Student: The target is bacterial thiamine-monophosphate kinase: MMSSPEDSGGGSGGKGRGEFGLIAELFAPLAIGHPGALHLKDDAAILSLPKGYRLVATTDAVVAGVHFLPDDPPDLVAKKAVRVNLSDVAAMGAEPMGILVAACFPKEGGEAWIEAFARGLSEDVHAYNCPVLGGDTVATPGPATITVTALGCAPAGGELRRDGAKEGDVLMVTGTLGDAALGLKVCRGDPALAGLSETHKAFLMDRYRLPRPRVSFGPVLSGMARSCLDVSDGLIGDLKHICENSHLGAEVDLEALPLSDAARAALDAAPVLLGSVLCGGDDYELLFTLPEERVEQVRAAAVRCGLTATPIGRMVAGSEVFVRRGAGPAEPFAGGTSWSHY

The starting minibinder is: MTFKEKIERAAENGATAEELIEIADSILRKFLKEVAFSDYDPSEEDMALYREGMAVLYAEDLTPESIVAAARRIAENGSPEFLEMLKEVAS

A model of the two together, with the target as the first chain:
């Protein structure tokens, strides 16, 4: 529901169902088939945790002009809001169980915006088998703001943390890096990317607008990885969190980075974009560490989940992040800040 | 059709290990959600069997035969309530 209290009491006279009626019609089916959601008719939802499991809970907000472009398609806004939270659940090694959605809808978009948003949400409820358990909707004159709380569960003691890495661990990442940061530049018309094929531009823009949270793979890492997080604010910045929490440094081989064909084409055209690949945000891939003897098992498991996991370096003594190119010398990474809000 | 029978039938029809893993993984993850949203409260023994099943799906050297053997082990050791819930989510 987007409207403020001035629209309380239902819809406009005679013509339609009003904003509250529309929201009820569009969102109630998202809980159908999930009795814990109580068909969104009660004050809260009820869940039971299986024996030996612990609850994982996370919440993030996405704000127009900060986390997505104000004119991004509303169905993709809904998916992004859900998916960034599902990525956090996966990074903890947890299975997602359900979501709560608090949405502040833009007044300017009206009913069509809400309908598109609801379609996107419905598609991801189905895609991730992750029901909407409740939430709230209001209208806002300010930027659209979508807050999602995701609930998951993990075996007790199997939750993945940032602080478990050991010296000599292999550093691995899922999927490909830098696509979303480059995709944002494409969306903004950056001249450095003007020469990319339309296929490559579309791929990069899609990666920015529509993350691929590694929901099927996160639980697999429970018991195999020593540390894990999702890459949201850039590879280097997020790797520093593992380093800080584990009291280690890391070495990254730039030649080992998993890059899409589109990202490779972008770097061929403008090598300076390597900074965006390493430090740009919105990848939502899993970055994790594990003992070398587990690497091949994990790579095989990733393939079975429909994705790749790539060794990109190692955890080392010290507290610094180093980069190297193949057999070349490792040098401290001097640049790069995490992606900044505001 | 039971969880075991679904895996066995797919293997008889020539499913690859990857295809069998997808079927089993889908069913096992649905089971976890059904527990969360129902009155069913599986025993610790059944939940340990569940976790063992999930771990087997990601072993390095799986074959269709080893996946079928794992499904049979679940059928042999699961309680009737556990196996009935797996059957329901396999539908």
């Amino acid at each position: 529901m987007m409207s403020s209290p001035e629209d309380s009491g239902g819809g406009s006279g005679g013509k339609g169902r009003g904003e509250f009626g529309l929201i009820a019609e569009l969102f109630a089916p998202l809980a159908i088939g999930h009795p814990g959601a109580l068909h969104l008719k009660d004050d809260a939802a009820i869940l039971s945790l299986p024996k030996g499991y612990r609850l994982v809970a996370t919440t993030d907000a996405v704000v127009a002009g900060v986390h997505f472009l104000p004119d991004d398609p509303p169905d993709l806004v809904a998916k992004k809001a859900v998916r960034v939270n599902l990525s956090d659940v996966a990074a903890m090694g947890a299975e997602p169980m359900g979501i709560l959605v608090a949405a502040c809808f833009p007044k300017e978009g009206g009913e069509a915006w809400i309908e598109a948003f609801a379609r996107g949400l419905s598609e991801d409820v189905h895609a991730y088998n992750c029901p909407v358990l409740g939430g709230d909707t209001v209208a806002t004159p300010g930027p659209a703001t979508i807050t999602v709380t995701a609930l998951g569960c993990a075996p007790a003691g199997g939750e993945l943390r940032r602080d478990g890495a050991k010296e000599g661990d292999v550093l691995m990442v899922t999927g490909t890096l830098g696509d979303a940061a480059l995709g944002l530049k494409v969306c903004r018309g950056d001249p450095a990317l003007a020469g990319l094929s339309e296929t490559h531009k579309a791929f990069l823009m899609d990666r920015y607008r529509l993350p691929r949270p590694r929901v099927s793979f996160g639980p697999v890492l429970s018991g195999m990885a020593r540390s894990c997080l999702d890459v949201s604010d850039g590879l280097i910045g997020d790797l520093k969190h593992i380093c800080e929490n584990s009291h280690l440094g890391a070495e990254v081989d730039l030649e080992a980075l998993p890059l899409s064909d589109a990202a490779r084409a972008a770097l061929d055209a403008a090598p300076v974009l390597l900074g965006s690949v390493l430090c740009g945000g919105d990848d939502y891939e899993l970055l994790f560490t594990l003992p070398e003897e587990r690497v091949e098992q994990v790579r095989a498991a990733a393939v079975r989940c429909g994705l790749t996991a790539t060794p990109i370096g190692r955890m080392v003594a010290g507290s610094e992040v180093f980069v190297r190119r193949g057999a070349g010398p490792a040098e401290p990474f001097a640049g790069g800040t995490s992606w900044s809000h505001y | 059709m039971t969880f075991k029978e679904k895996i066995e039938r797919a293997a008889e029809n020539g499913a690859t290990a990857e295809e069998l893993i997808e079927i089993a993984d889908s069913i096992l993850r649905k089971f976890l959600k059904e527990v969360a949203f129902s009155d069913y409260d599986p025993s610790e023994e059944d939940m340990a069997l569940y976790r063992e099943g999930m771990a087997v799906l990601y072993a390095e050297d799986l074959t269709p035969e080893s996946i079928v053997a794992a499904a049979r082990r679940i059928a042999e050791n699961g309680s009737p309530e556990f196996l009935e819930m797996l059957k329901e989510v396999a539908s």

All structures, and all verdicts on whether binding rises, falls or holds, are computed rather than measured.

Would R29H+F37W make the binder better?

Tutor: Probably not; it looks far worse. In the starting design, our template, R29 forms a salt bridge with target E95, and F37 rests against target G36, L47, P131 and L133. Histidine may fall short and tryptophan may crowd, but the variant has no reliable pose to confirm either.

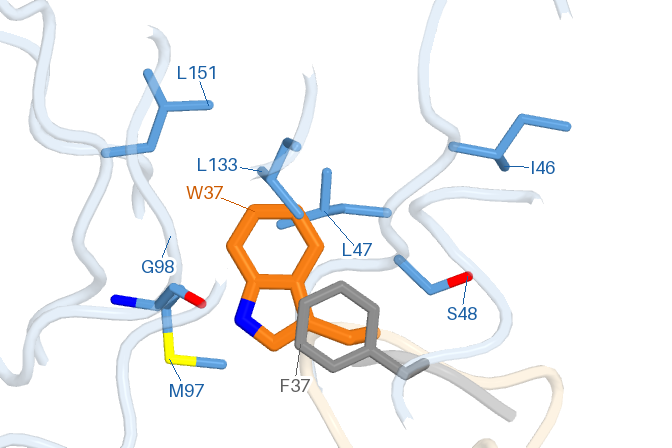
F37W is overlaid on the template's pose near target L47, M97 and L133, with the old side chain gray, the new orange and target residues blue. Each close-up shows one of several predicted models, with close polar atoms joined by dashes; the text goes by what most predictions agree on, which may be fewer bonds.

Student: What does S38N+R51A do to binding?

Tutor: It greatly weakens predicted binding, leaving no dependable pose. Binder S38, in a loop, only grazes target S48, whereas R51 in helix 3 lies against target Y53 and P155. Alanine probably forfeits that packing, though either substitution could be responsible.

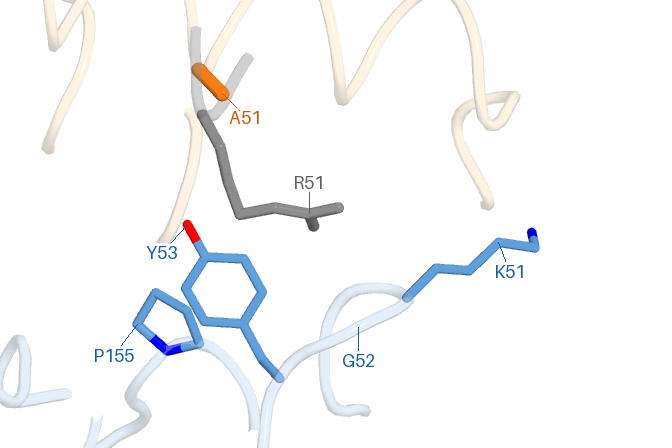
R51A is shown with target Y53 and P155.

Student: If we swap in D41V, does the binder hold on any differently?

Tutor: Yes, it is predicted to lose much of its hold, and its placement becomes uncertain. The binder's loop residue D41 pairs with target K51. Uncharged valine cannot make that salt bridge, which likely explains the loss.

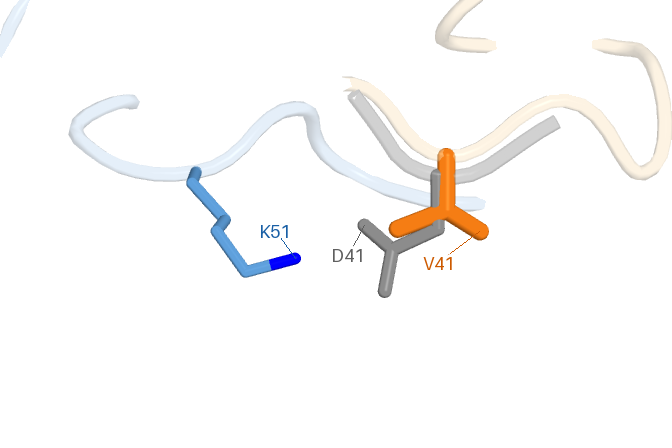
D41V is overlaid on the template's pose beside target K51.

Student: Does R29S compromise recognition of the target?

Tutor: Yes, predicted recognition is compromised. From binder helix 2, R29 reaches target E95 and hydrogen-bonds to the backbone of target S216. No clear pose emerges with serine, which is neutral and presumably too short to replace those links.

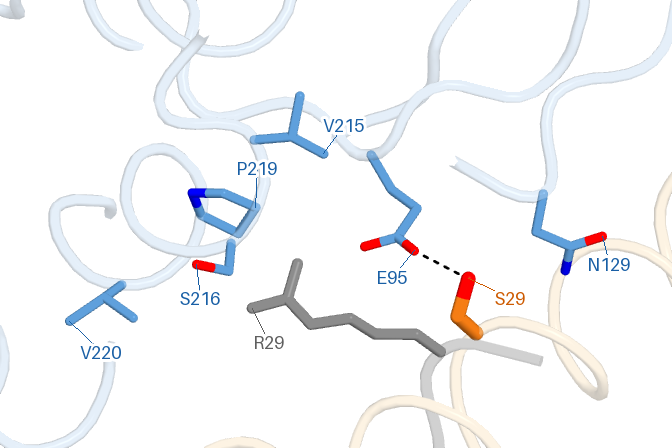
R29S is shown with target E95 and S216.

Student: Is binding impaired by V35I+D61M?

Tutor: No, it's predicted to be preserved. Isoleucine at binder position 35 meets target P50, as the similarly nonpolar valine does, and binder position 61 makes no lasting target contact either way. With no gain, the template stays unchanged.

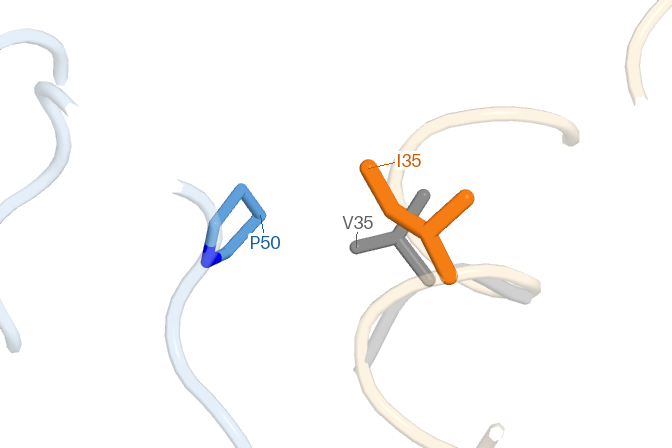
V35I is shown beside target P50.

Student: Would F37E+A59L make the binder better?

Tutor: Probably not; it looks much worse, with no trustworthy pose. Glutamate brings a charge to the nonpolar patch around target L47 and L133, which is likely costly. Binder A59 hydrogen-bonds to target R304 through its backbone, and leucine's effect there can't be separated out.

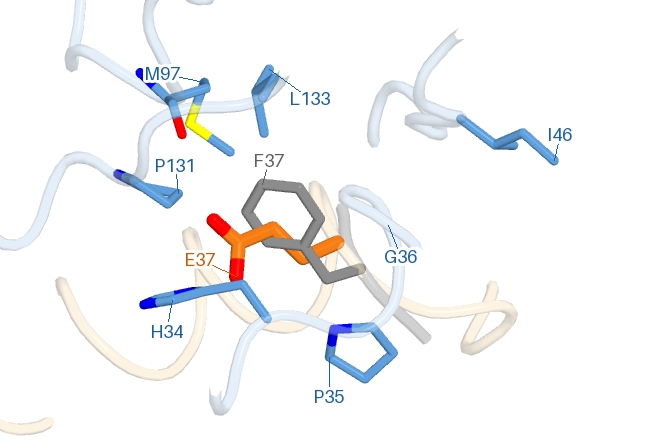
F37E is overlaid on the template's pose near target G36, P131 and L133.

Student: What does F37S+Y50F do to binding?

Tutor: It sharply weakens modelled binding, and the pose is unresolved. Small, polar serine probably cannot cover the patch under binder F37. Binder Y50 only brushes target Y53, though losing its hydroxyl may also matter.

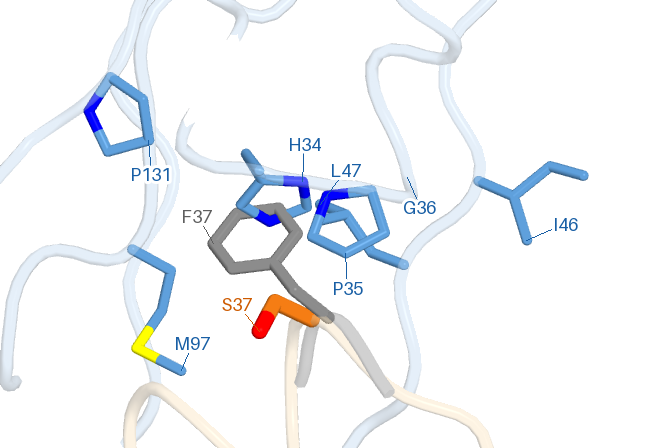
F37S is shown with target G36, L47 and P131.

Student: With K33I+F37M, does the binder hold on any differently?

Tutor: Yes, its predicted hold is far weaker. Binder K33 makes a salt bridge to target E95, bonds to the backbone of target P96 and lies along target M97 and N129. Isoleucine lacks the charged tip, and methionine lacks F37's flat ring. Without a credible pose, both remain suspects.

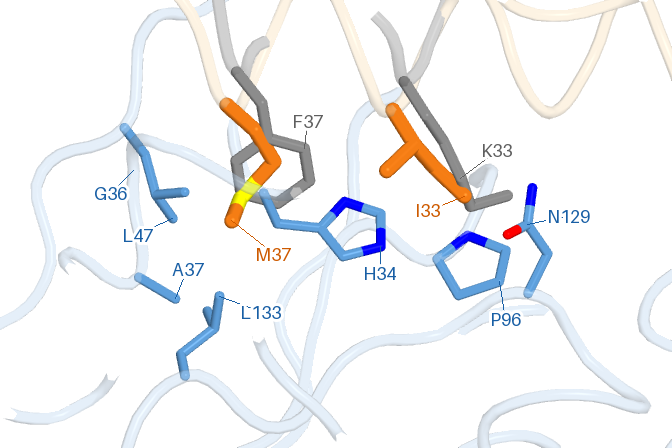
K33I+F37M is shown with target L47, P96, N129 and L133.

Student: Does R29T compromise recognition?

Tutor: Yes, severely, according to the prediction. Like serine, threonine is short and neutral and yields no settled pose, again suggesting that reaching target E95 matters. The contacts don't explain why its penalty is larger.

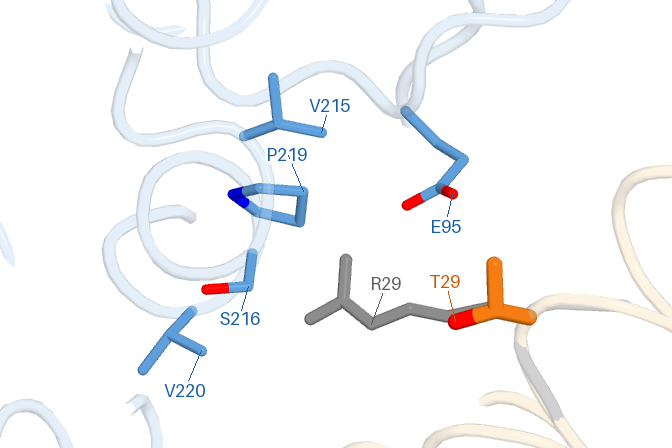
R29T is overlaid on the template's pose near target E95 and S216.

Student: Is binding impaired by A36F?

Tutor: Not at all; predicted binding is enhanced, and this variant becomes the template. Binder A36, in helix 2, offers only a backbone hydrogen bond to target S48. Phenylalanine keeps it and adds packing against target L47, L55 and M97, plausibly burying nonpolar surface that alanine leaves uncovered. Binder F37 also gains a backbone bond to target G36, although binder Y58 loses touch with target A301 and C305.

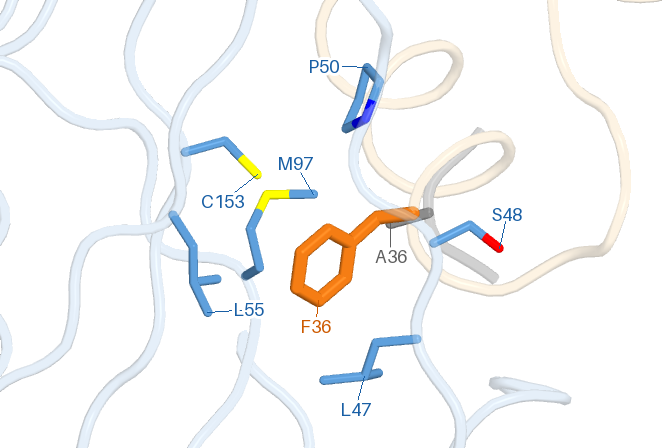
A36F is shown with target L47, S48, L55 and M97.

Student: Would L32M+E44D make this template better?

Tutor: Probably not; it looks far worse. At binder position 32, methionine keeps leucine's contacts with target P50, Y53 and M97 but loses E95. In helix 3, the shorter D44 scarcely reaches target K51, which E44 lies against, and binder R51 loses its bond to that lysine's backbone. These modest losses may add up, but hardly explain so large a drop.

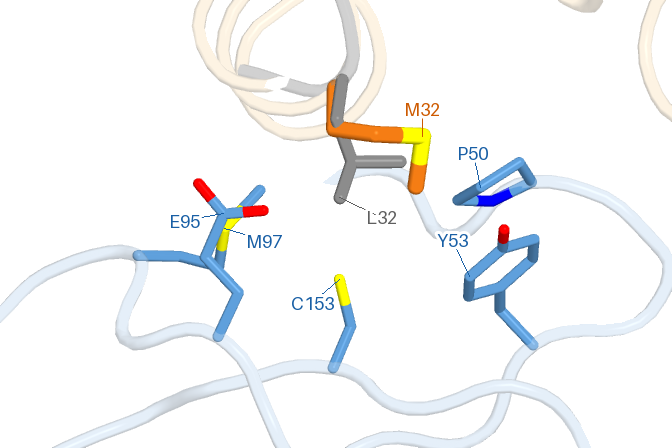
L32M is shown with target P50, Y53, E95 and M97.

Student: What does K33V do to binding?

Tutor: It weakens predicted binding. In this template, K33 hydrogen-bonds to the backbones of target P96 and N129. Valine touches target M97 and P131, but its side chain cannot donate hydrogen bonds, and packing apparently doesn't compensate.

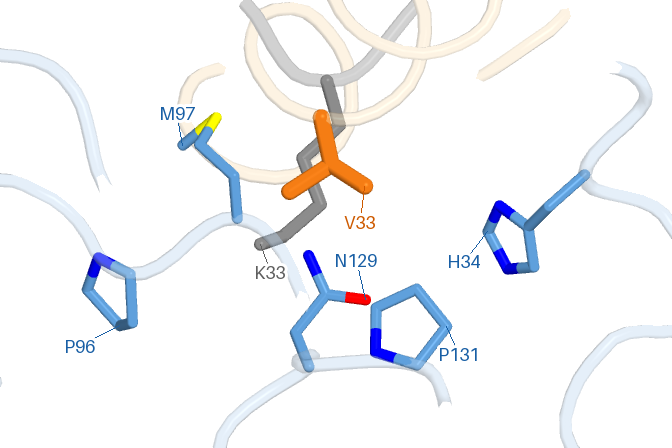
K33V is shown with target P96, M97, N129 and P131.

Student: If we swap in R29I+Y58F, does the binder hold on any differently?

Tutor: Yes, it is expected to lose hold badly, with no convincing pose. Isoleucine removes the salt bridge to target E95, fitting the earlier trials at binder position 29. Binder Y58 touches target V220 and bonds through its backbone to target Q297. Phenylalanine could do both in principle, but isn't tested alone.

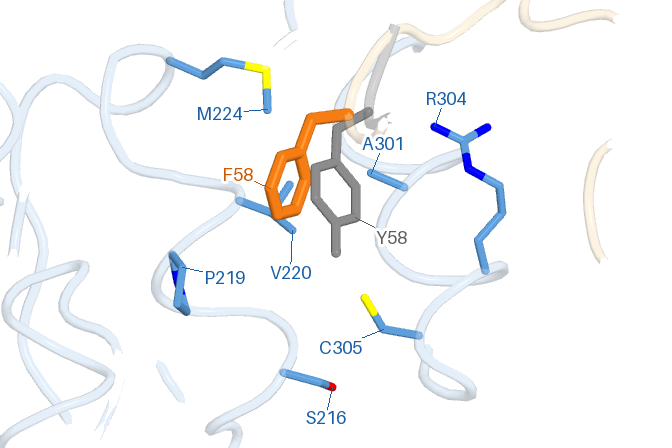
Y58F is overlaid on the template's pose near target V220, A301 and C305.

Student: Does A59M compromise recognition?

Tutor: No, predicted recognition is essentially unaffected, so the template stays. Its A59 only skims target Q297 and R304. M59 gains a hydrogen bond to R304, but through its backbone, so the longer side chain seems to add little.

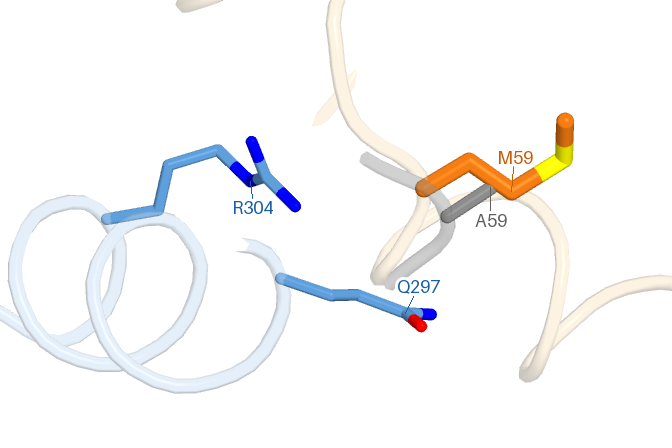
A59M is shown with target Q297 and R304.

Student: Is binding impaired by V35H?

Tutor: Yes, it's predicted to be impaired. Histidine still meets target P50, but binder L32 loses target M97, and binder F37 loses its backbone bond to target G36. Since isoleucine appears tolerated here, the more polar ring may be unsettling its neighbours in helix 2.

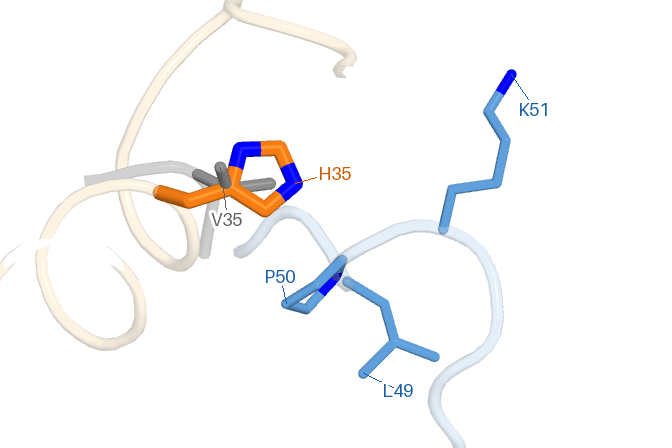
V35H is shown with target L49, P50 and K51.

Student: Would I21F+E60L make the binder better?

Tutor: Probably, yes, and both substitutions are carried forward. In helix 2, F21 lies against target R304, as isoleucine does. In the binder's loop, L60 keeps glutamate's contact with target Q297, adds target E296 and bonds through its backbone to R304, as binder L57 now does too. Removing a negative charge near E296 may help, as may an aromatic ring beside arginine, but neither substitution can take sole credit.

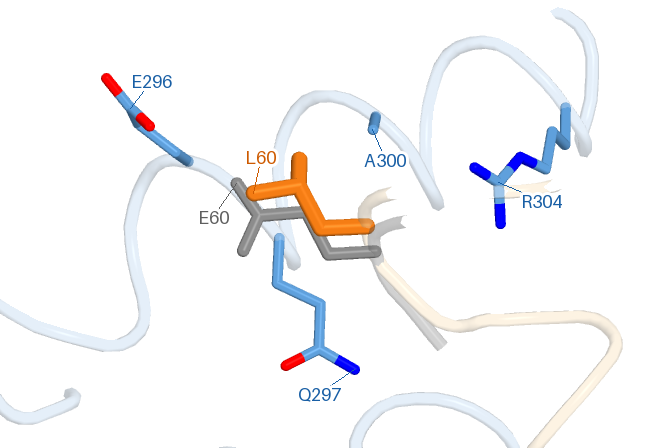
E60L is shown with target E296, Q297 and R304.

Student: Which design is best overall?

Tutor: The one carrying I21F+A36F+E60L, which has a confidently modelled interface and is predicted to be far better than the start: MTFKEKIERAAENGATAEELFEIADSILRKFLKEVFFSDYDPSEEDMALYREGMAVLYALDLTPESIVAAARRIAENGSPEFLEMLKEVAS

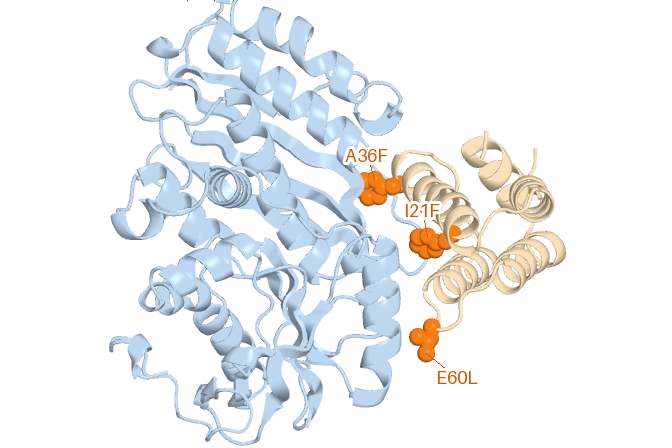
The final complex shows the target in pale blue and the binder in pale orange, with I21F, A36F and E60L as orange spheres.

Student: So what does this target want from a binder?

Tutor: The predictions favor a nonpolar core on helix 2: F36 and F37 over the target patch formed by L47, L55, M97, P131 and L133, with L32 and valine or isoleucine at 35 against target P50. Around it, they favor charged partners: binder R29 for target E95, binder K33 for the target backbone at P96 and N129, and binder D41 for target K51. Near target E296, Q297 and R304, they favor F21 and L60 together.

They argue against uncharged replacements at binder positions 29, 33 and 41, and histidine at 35. Replacing binder F37, L32, E44 or R51 also looks risky, though that evidence comes only from paired substitutions.